# Designing a nanobody against a Hymenobacter DUF4304 protein

A tryptophan, with a histidine beside it, sits on one of the strands that form the binding site on this target, a DUF4304 domain-containing protein from Hymenobacter. The binder is a nanobody of 118 residues. All structures and binding outcomes here are computed predictions, and none comes from an assay.

Target sequence: METLPGPRNLYASVAALLRGLGFTVWEQAAPTPSLSLVTGTWTGLTGEQFHFQYAHHHPAGGPVHWAGCSMGVLPAGATQPTVCFATTQVRRLREVRLLLLANDQFDAARQRLLATHPLPHSSTSSTALPCPSMPTK

Starting nanobody: EVQLVESGGGLVQPGGSLTLSCAASGFTVSLYEMAWYRQAPGKKRELVAGIRTDGSTYYMDSVKGRFTISRDNAKNSVYLQMNSLRAEDTAVYYCAAFRMALFLEEYWGQGTLVTVSS

Computed backbone of the complex, before any changes:
Amino acid sequence: METLPGPRNLYASVAALLRGLGFTVWEQAAPTPSLSLVTGTWTGLTGEQFHFQYAHHHPAGGPVHWAGCSMGVLPAGATQPTVCFATTQVRRLREVRLLLLANDQFDAARQRLLATHPLPHSSTSSTALPCPSMPTK
Amino acid sequence: EVQLVESGGGLVQPGGSLTLSCAASGFTVSLYEMAWYRQAPGKKRELVAGIRTDGSTYYMDSVKGRFTISRDNAKNSVYLQMNSLRAEDTAVYYCAAFRMALFLEEYWGQGTLVTVSS
Repeated sequence: METLPGPRNLYASVAALLRGLGFTVWEQAAPTPSLSLVTGTWTGLTGEQFHFQYAHHHPAGGPVHWAGCSMGVLPAGATQPTVCFATTQVRRLREVRLLLLANDQFDAARQRLLATHPLPHSSTSSTALPCPSMPTK
Repeated sequence: EVQLVESGGGLVQPGGSLTLSCAASGFTVSLYEMAWYRQAPGKKRELVAGIRTDGSTYYMDSVKGRFTISRDNAKNSVYLQMNSLRAEDTAVYYCAAFRMALFLEEYWGQGTLVTVSS
């Protein structure tokens, strides 16, 4: 019987992936004991807002024990976001990439942008800032 | 109000057994990743065992075959059965709950002390 390897530390790789897709990214290494976060926001042409979060749990100085990610979307003029996906079983960067790129709402928003700007996702100027909550609570 | 309350800690001889309980309120345990962590004096908190929402489990290598995590959805509780206890298992044991929704939810109990000593 083969034991599955634990999650890799994807913190920097996820931040880079999000920036390459045009997200504004915030990084909070260990903002609470045992937790590191990468949060990103992406605004589409029609005003829809996507909020992505990657989290991994790493007891102080220890290995990653679990990692997860989620994304939600707030349509323009809406007051409540909808979950696009959420999971706590992320081990490799390709899993995060597939969740993002295979999501129908995000793909549709990207297709609208591509129809206007053929190479829209080349932003590299993001700075890390504390992440506001996705509803403005 | 979310609470996790651990119980069942105590003094036990090497080779003995102990069952820890974690009673949850304010959320449904089957919707959360549930885990036991422990912290020995002078050491960092470390994962012991976890149970995922689909019921699959995972263990740190040093406890595999000796410890069993389980979940009772009717009692909204999680358990850690500890067998063949050793002195190095002495620690404060914490119950924890995690869920990725729009945001990460993370809850911890206050801990229960397990002492393994002859």

Residues are numbered sequentially along each chain, not by an antibody scheme. In the starting model, the binder's CDR3 lies across the target's strands, using F98 and the stretch from M100 to L104. Binder E33 in CDR1 hydrogen-bonds to target T88, while framework residues Y37 and L47 meet target H57 and H65, respectively. Each step mutates the current lead, the best design so far.

1. Suppose M100N/E106H were present. Would the nanobody be predicted to bind more poorly? Yes, more poorly, so the starting design remains the lead. Both positions are in CDR3. Binder M100 rests against target Q53, A55, G68, C69, S70, T87 and T88, whereas binder E106 only grazes target T32, P33, L35 and H57. The variant has no reliable pose, so its contacts are unknown. Losing the methionine's packing is a plausible cause, but the two mutations are not separated here.

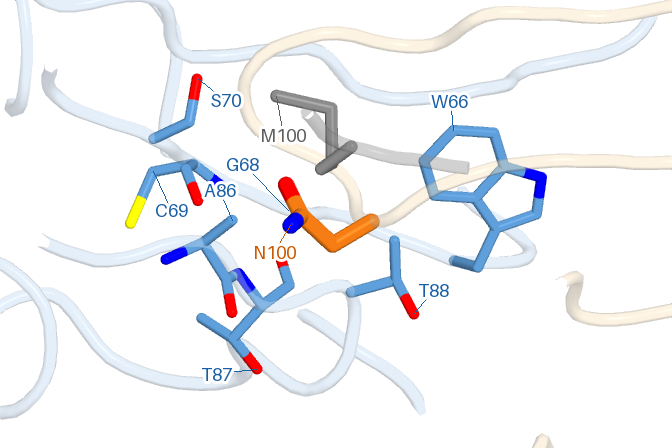
M100N, with the variant laid onto the earlier pose, shows the old side chain in gray, the new one in orange, and target residues including W66, S70 and T88 in blue. Only one of the repeated predictions is pictured each time, with dashes for its possible hydrogen bonds; the description keeps to bonds found in a majority of the models.

2. Is the nanobody expected to bind better with M100T? No, worse, and the mutation is dropped. Threonine is short, branched and partly polar, so it probably cannot cover the patch around target G68 and C69 as the long, flexible methionine does. This variant also cannot be placed on the target with confidence.

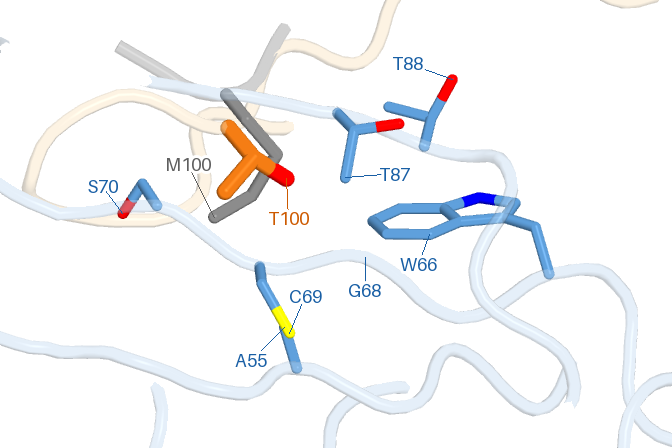
M100T is shown with target A55, W66, G68, C69, S70, T87 and T88.

3. Is the M100E variant predicted to improve on the current lead? No, it is a step backward, and M100 stays. Glutamate has roughly methionine's reach but ends in a charge, which is costly to shield from water. With no dependable pose to inspect, the inference is that this position needs nonpolar character as well as length.

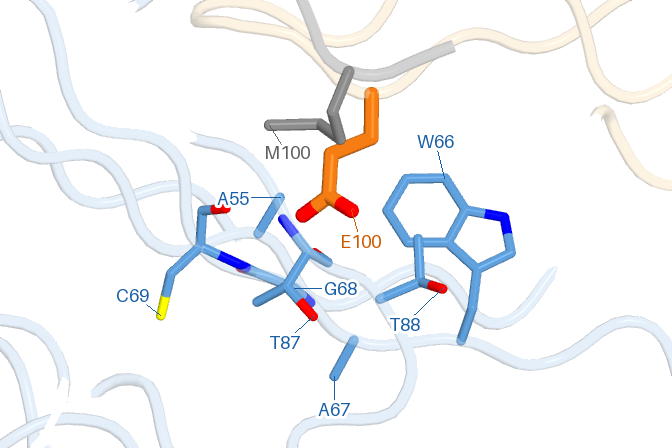
M100E appears among target A55, W66, G68, C69, T87 and T88.

4. Would A101G help or hurt the modelled interaction? It would help greatly, and this variant becomes the lead. The CDR3 residue makes a backbone hydrogen bond to target S70 both before and after. The gains appear in CDR2, where binder T53 now hydrogen-bonds to target Q89, and binder Y58 both bonds to and leans against target H57. Glycine allows backbone shapes that alanine resists, which may let the nanobody settle more closely.

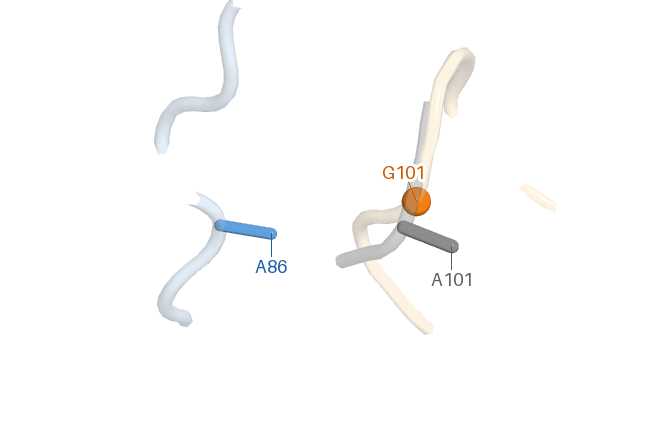
A101G is shown beside target A86.

5. Does predicted binding rise after E33Q? No, it falls, and the lead is unchanged. In the lead, binder E33 lies against target W66 and T88 and hydrogen-bonds to T88. Glutamine keeps these contacts and adds a bond to the T88 backbone. Elsewhere the binder gains packing at D54 and M100, but its F98 leaves target T32 and its F103 leaves target P135. The local contacts do not explain the decline.

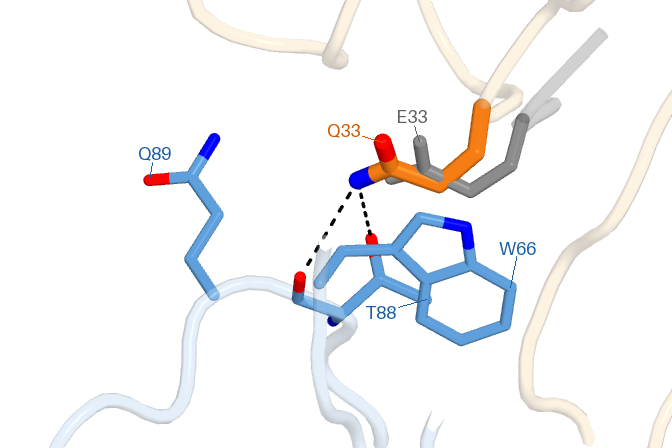
E33Q is shown with target W66, T88 and Q89.

6. If it carried R52I/Y58L, would the binder be expected to hold the target more firmly? No, far less firmly, and neither CDR2 mutation is kept. Binder R52 hydrogen-bonds to the backbone of target H65, while isoleucine only brushes H65 and Q89. Binder Y58 bonds to target H57 and contacts H57, H65 and W66, while leucine rests on target P63 and H65. The bond from binder T53 to target Q89 also disappears. The lost hydrogen bonds may be responsible, but neither mutation can be blamed alone.

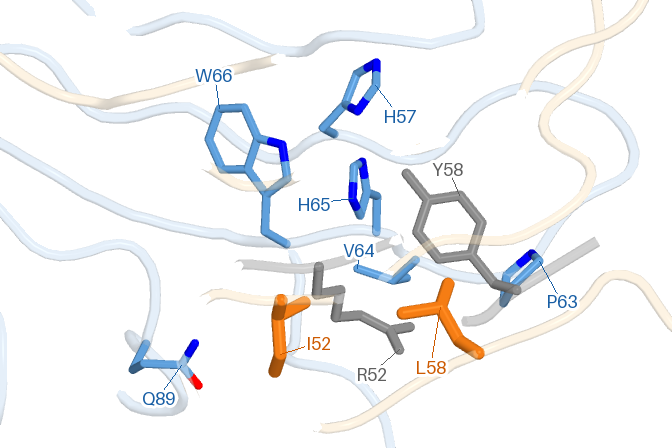
R52I/Y58L appears with target H57, P63, V64, H65, W66 and Q89.

7. Suppose D54E were present. Would the computed binding be poorer? Yes, much poorer, so D54 stays. This CDR2 aspartate hardly reaches target Q89. The longer glutamate hydrogen-bonds to it, but binder T53 loses its own bond to Q89, and binder F98 and F103 lose touch with target T32 and P135. The new bond may displace a more favorable arrangement.

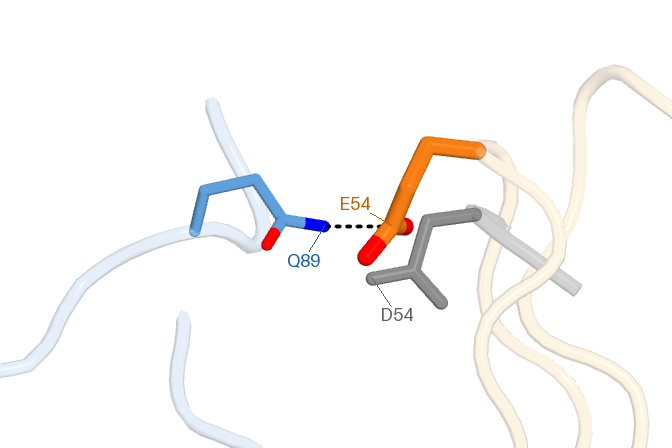
D54E is shown next to target Q89.

8. Is binding predicted to be better with E33Y/R52L? No, far worse, and both are discarded. Tyrosine at binder position 33 gives up target T88 and lies against H57, H65 and W66. Leucine at 52 trades the bond to the target H65 backbone for contact with W66. Binder Y58 also loses target H57, and binder T53 loses Q89. The bulky new ring may crowd CDR2, although the missing arginine could matter as much.

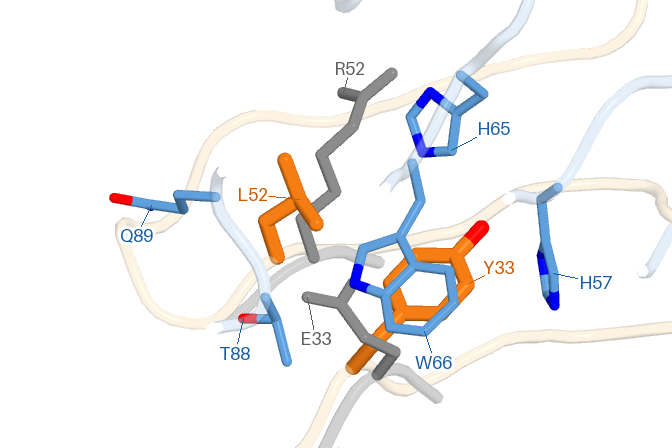
E33Y/R52L appears with target H57, H65, W66, T88 and Q89.

9. Is the G101Q variant a predicted improvement on the current lead? No, it is a setback, and glycine is retained. The backbone bond to target S70 survives, but glutamine adds no contact of its own, and binder F98 and F103 part from target T32 and P135. Since glycine outperforms both alanine and glutamine, the loop probably benefits from flexibility or from having no side chain here.

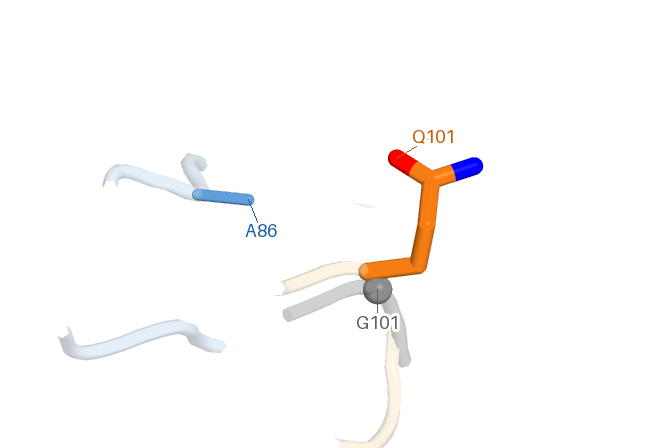
G101Q is shown beside target A86.

10. Would R52G/Y58D help or hurt the predicted interaction? It would hurt badly, so the lead stands. Glycine at binder position 52 loses the bond to the target H65 backbone and makes no lasting contact. Aspartate at 58 still meets target H65 but gives up H57 and W66. In CDR3, F98 loses target T32 and L35, and L104 loses target L37. Shrinking both large side chains probably leaves CDR2 poorly supported.

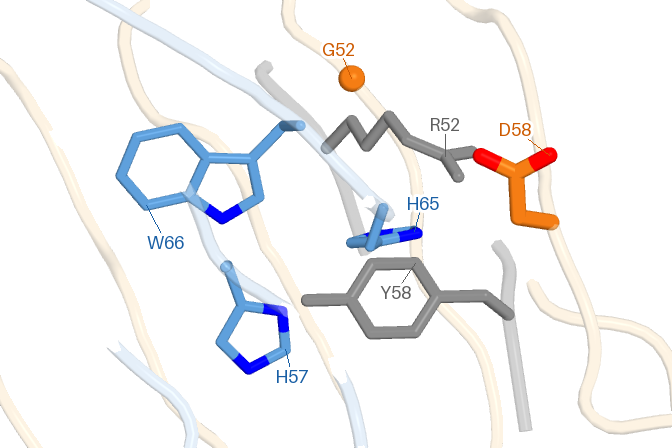
R52G/Y58D is shown with target H57, H65 and W66.

11. Does modelled binding rise after E33N/Y58D? No, it falls sharply, and neither mutation is carried forward. Asparagine at binder position 33 keeps a hydrogen bond to target T88 but loses the packing against W66 and T88. Aspartate at 58 only skims target H65, and the nanobody shifts its pose. Both variants containing Y58D fare very poorly, which casts suspicion on a short, charged residue there without isolating its effect.

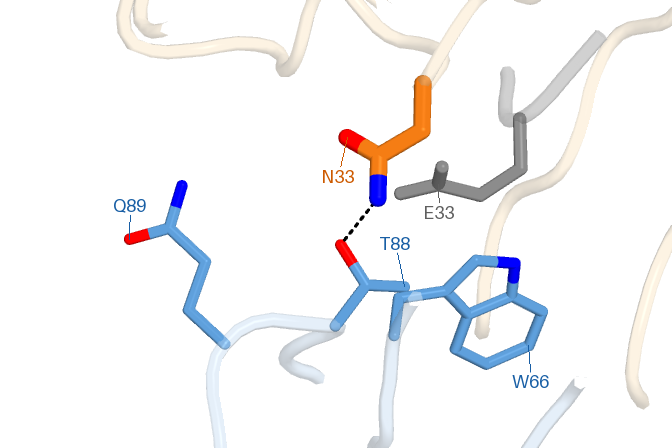
E33N appears with target W66, T88 and Q89.

12. With T53S, would the binder be expected to grip the target more firmly? No, far less firmly, and T53 stays in CDR2. Serine lacks only a methyl group and still hydrogen-bonds to target Q89. However, binder R52 now sits near target R91, bringing positive charges together, and binder F103 loses target P135. Threonine's branch may help hold the loop in shape, though the contacts only partly explain so large a drop.

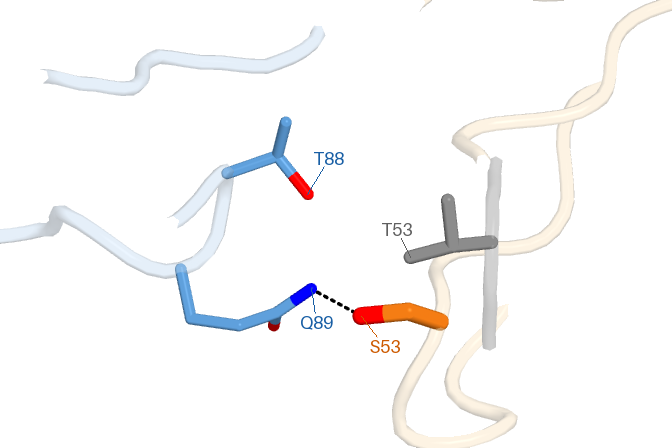
T53S is shown with target T88 and Q89.

13. Suppose E33P/F103H were present. Would the nanobody become a poorer binder in the predictions? No, a better one, and both mutations join A101G in the lead. Proline at binder position 33 keeps the packing against target W66 and T88 without the hydrogen bond. In CDR3, F103 rests on target H51 and P135, whereas histidine lightly touches H51, Q53 and S70. Binder R52 gains packing against target H65. Proline may steady CDR1 while offering the tryptophan a compact nonpolar surface, but the credit belongs to the pair.

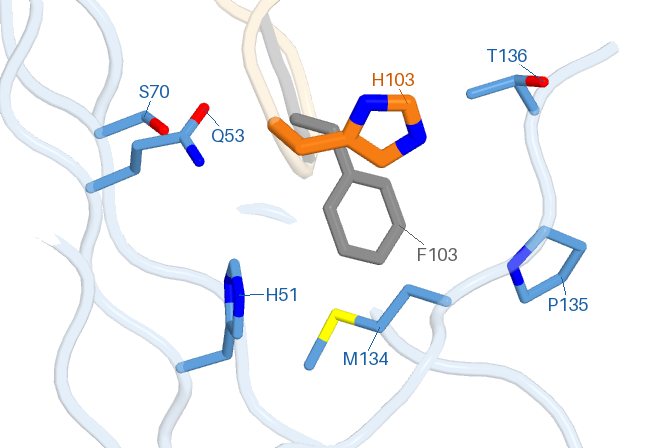
F103H appears with target residues including H51, Q53, S70 and P135.

14. Is the nanobody predicted to bind better with P33L? No, far worse, so proline is kept. Binder P33 fits against target W66 and T88, while the leucine variant yields no trustworthy pose. Nonpolar character alone seems insufficient, and proline's compactness or its restraint on the backbone may be what counts.

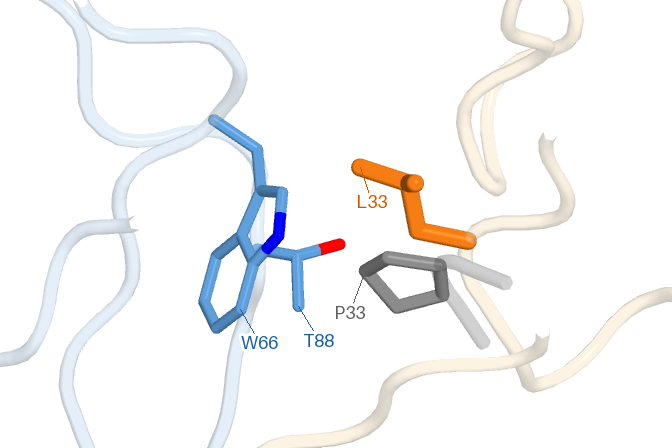
Binder mutation P33L is shown with target W66 and T88.

15. Is the Y58V variant predicted to improve on the current lead? Yes, it is an improvement, and it becomes the lead. Valine gives up tyrosine's bond and packing with target H57, keeps H65, and meets target P59 and P63. Binder M34 gains a backbone bond to target H65, and binder L47 settles against target H58 and P59, although binder L104 loses target A55. A small nonpolar side chain probably suits these prolines and lets neighboring residues approach.

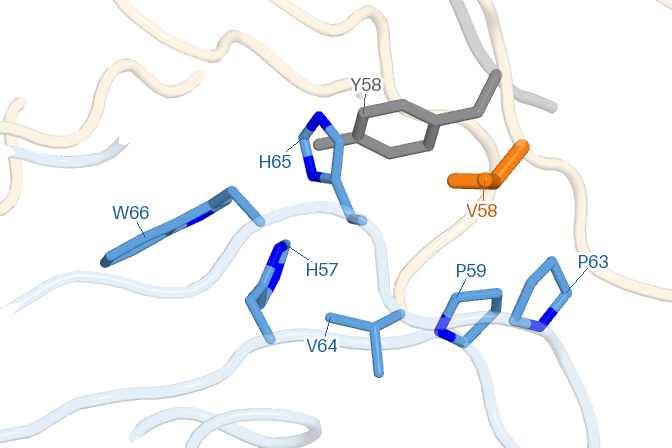
Y58V appears with target H57, P59, P63, V64, H65 and W66.

The best design overall carries E33P/Y58V/A101G/F103H. It is predicted to bind far better than the starting nanobody, and its interface is modelled with confidence.

Final nanobody: EVQLVESGGGLVQPGGSLTLSCAASGFTVSLYPMAWYRQAPGKKRELVAGIRTDGSTVYMDSVKGRFTISRDNAKNSVYLQMNSLRAEDTAVYYCAAFRMGLHLEEYWGQGTLVTVSS

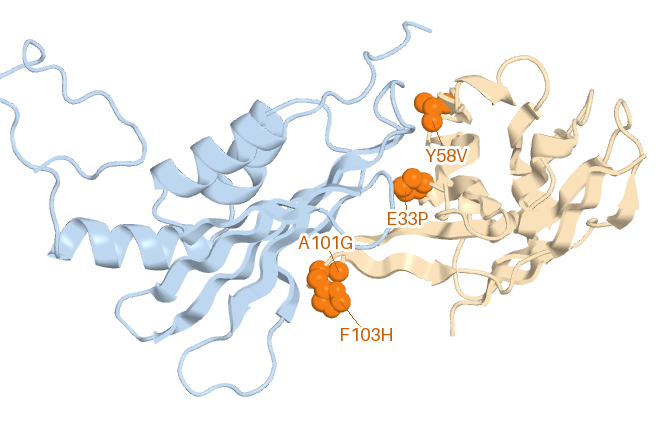
The whole final complex shows the target in pale blue and the binder in pale orange, with the side chains changed by E33P/Y58V/A101G/F103H as orange spheres.

For this target, the predictions favor a CDR3 that lays nonpolar side chains across the strands. Binder F98, M100 and L104 gather around target W66, and binder L102 covers target P81 to V83. Position 100 does best with the long, nonpolar methionine and position 101 with glycine. Histidine is acceptable at 103, at least alongside proline at 33.

Outside CDR3, the predictions favor compact nonpolar residues: binder P33 against target W66 and T88, and binder V58 against target P59, P63 and H65. Framework Y37 and L47 support them around target H57. Binder T53 and D54 are best left alone, since even conservative mutations cost heavily. R52, which bonds to the target backbone, also seems worth keeping, although it is only ever replaced in paired mutations.

The predictions argue against short polar or acidic residues at binder position 100, a side chain at 101, leucine or glutamine at 33, and probably aspartate at 58. They also caution against judging a mutation by hydrogen bonds alone: E33Q adds one and weakens predicted binding, while Y58V gives up its own and strengthens it.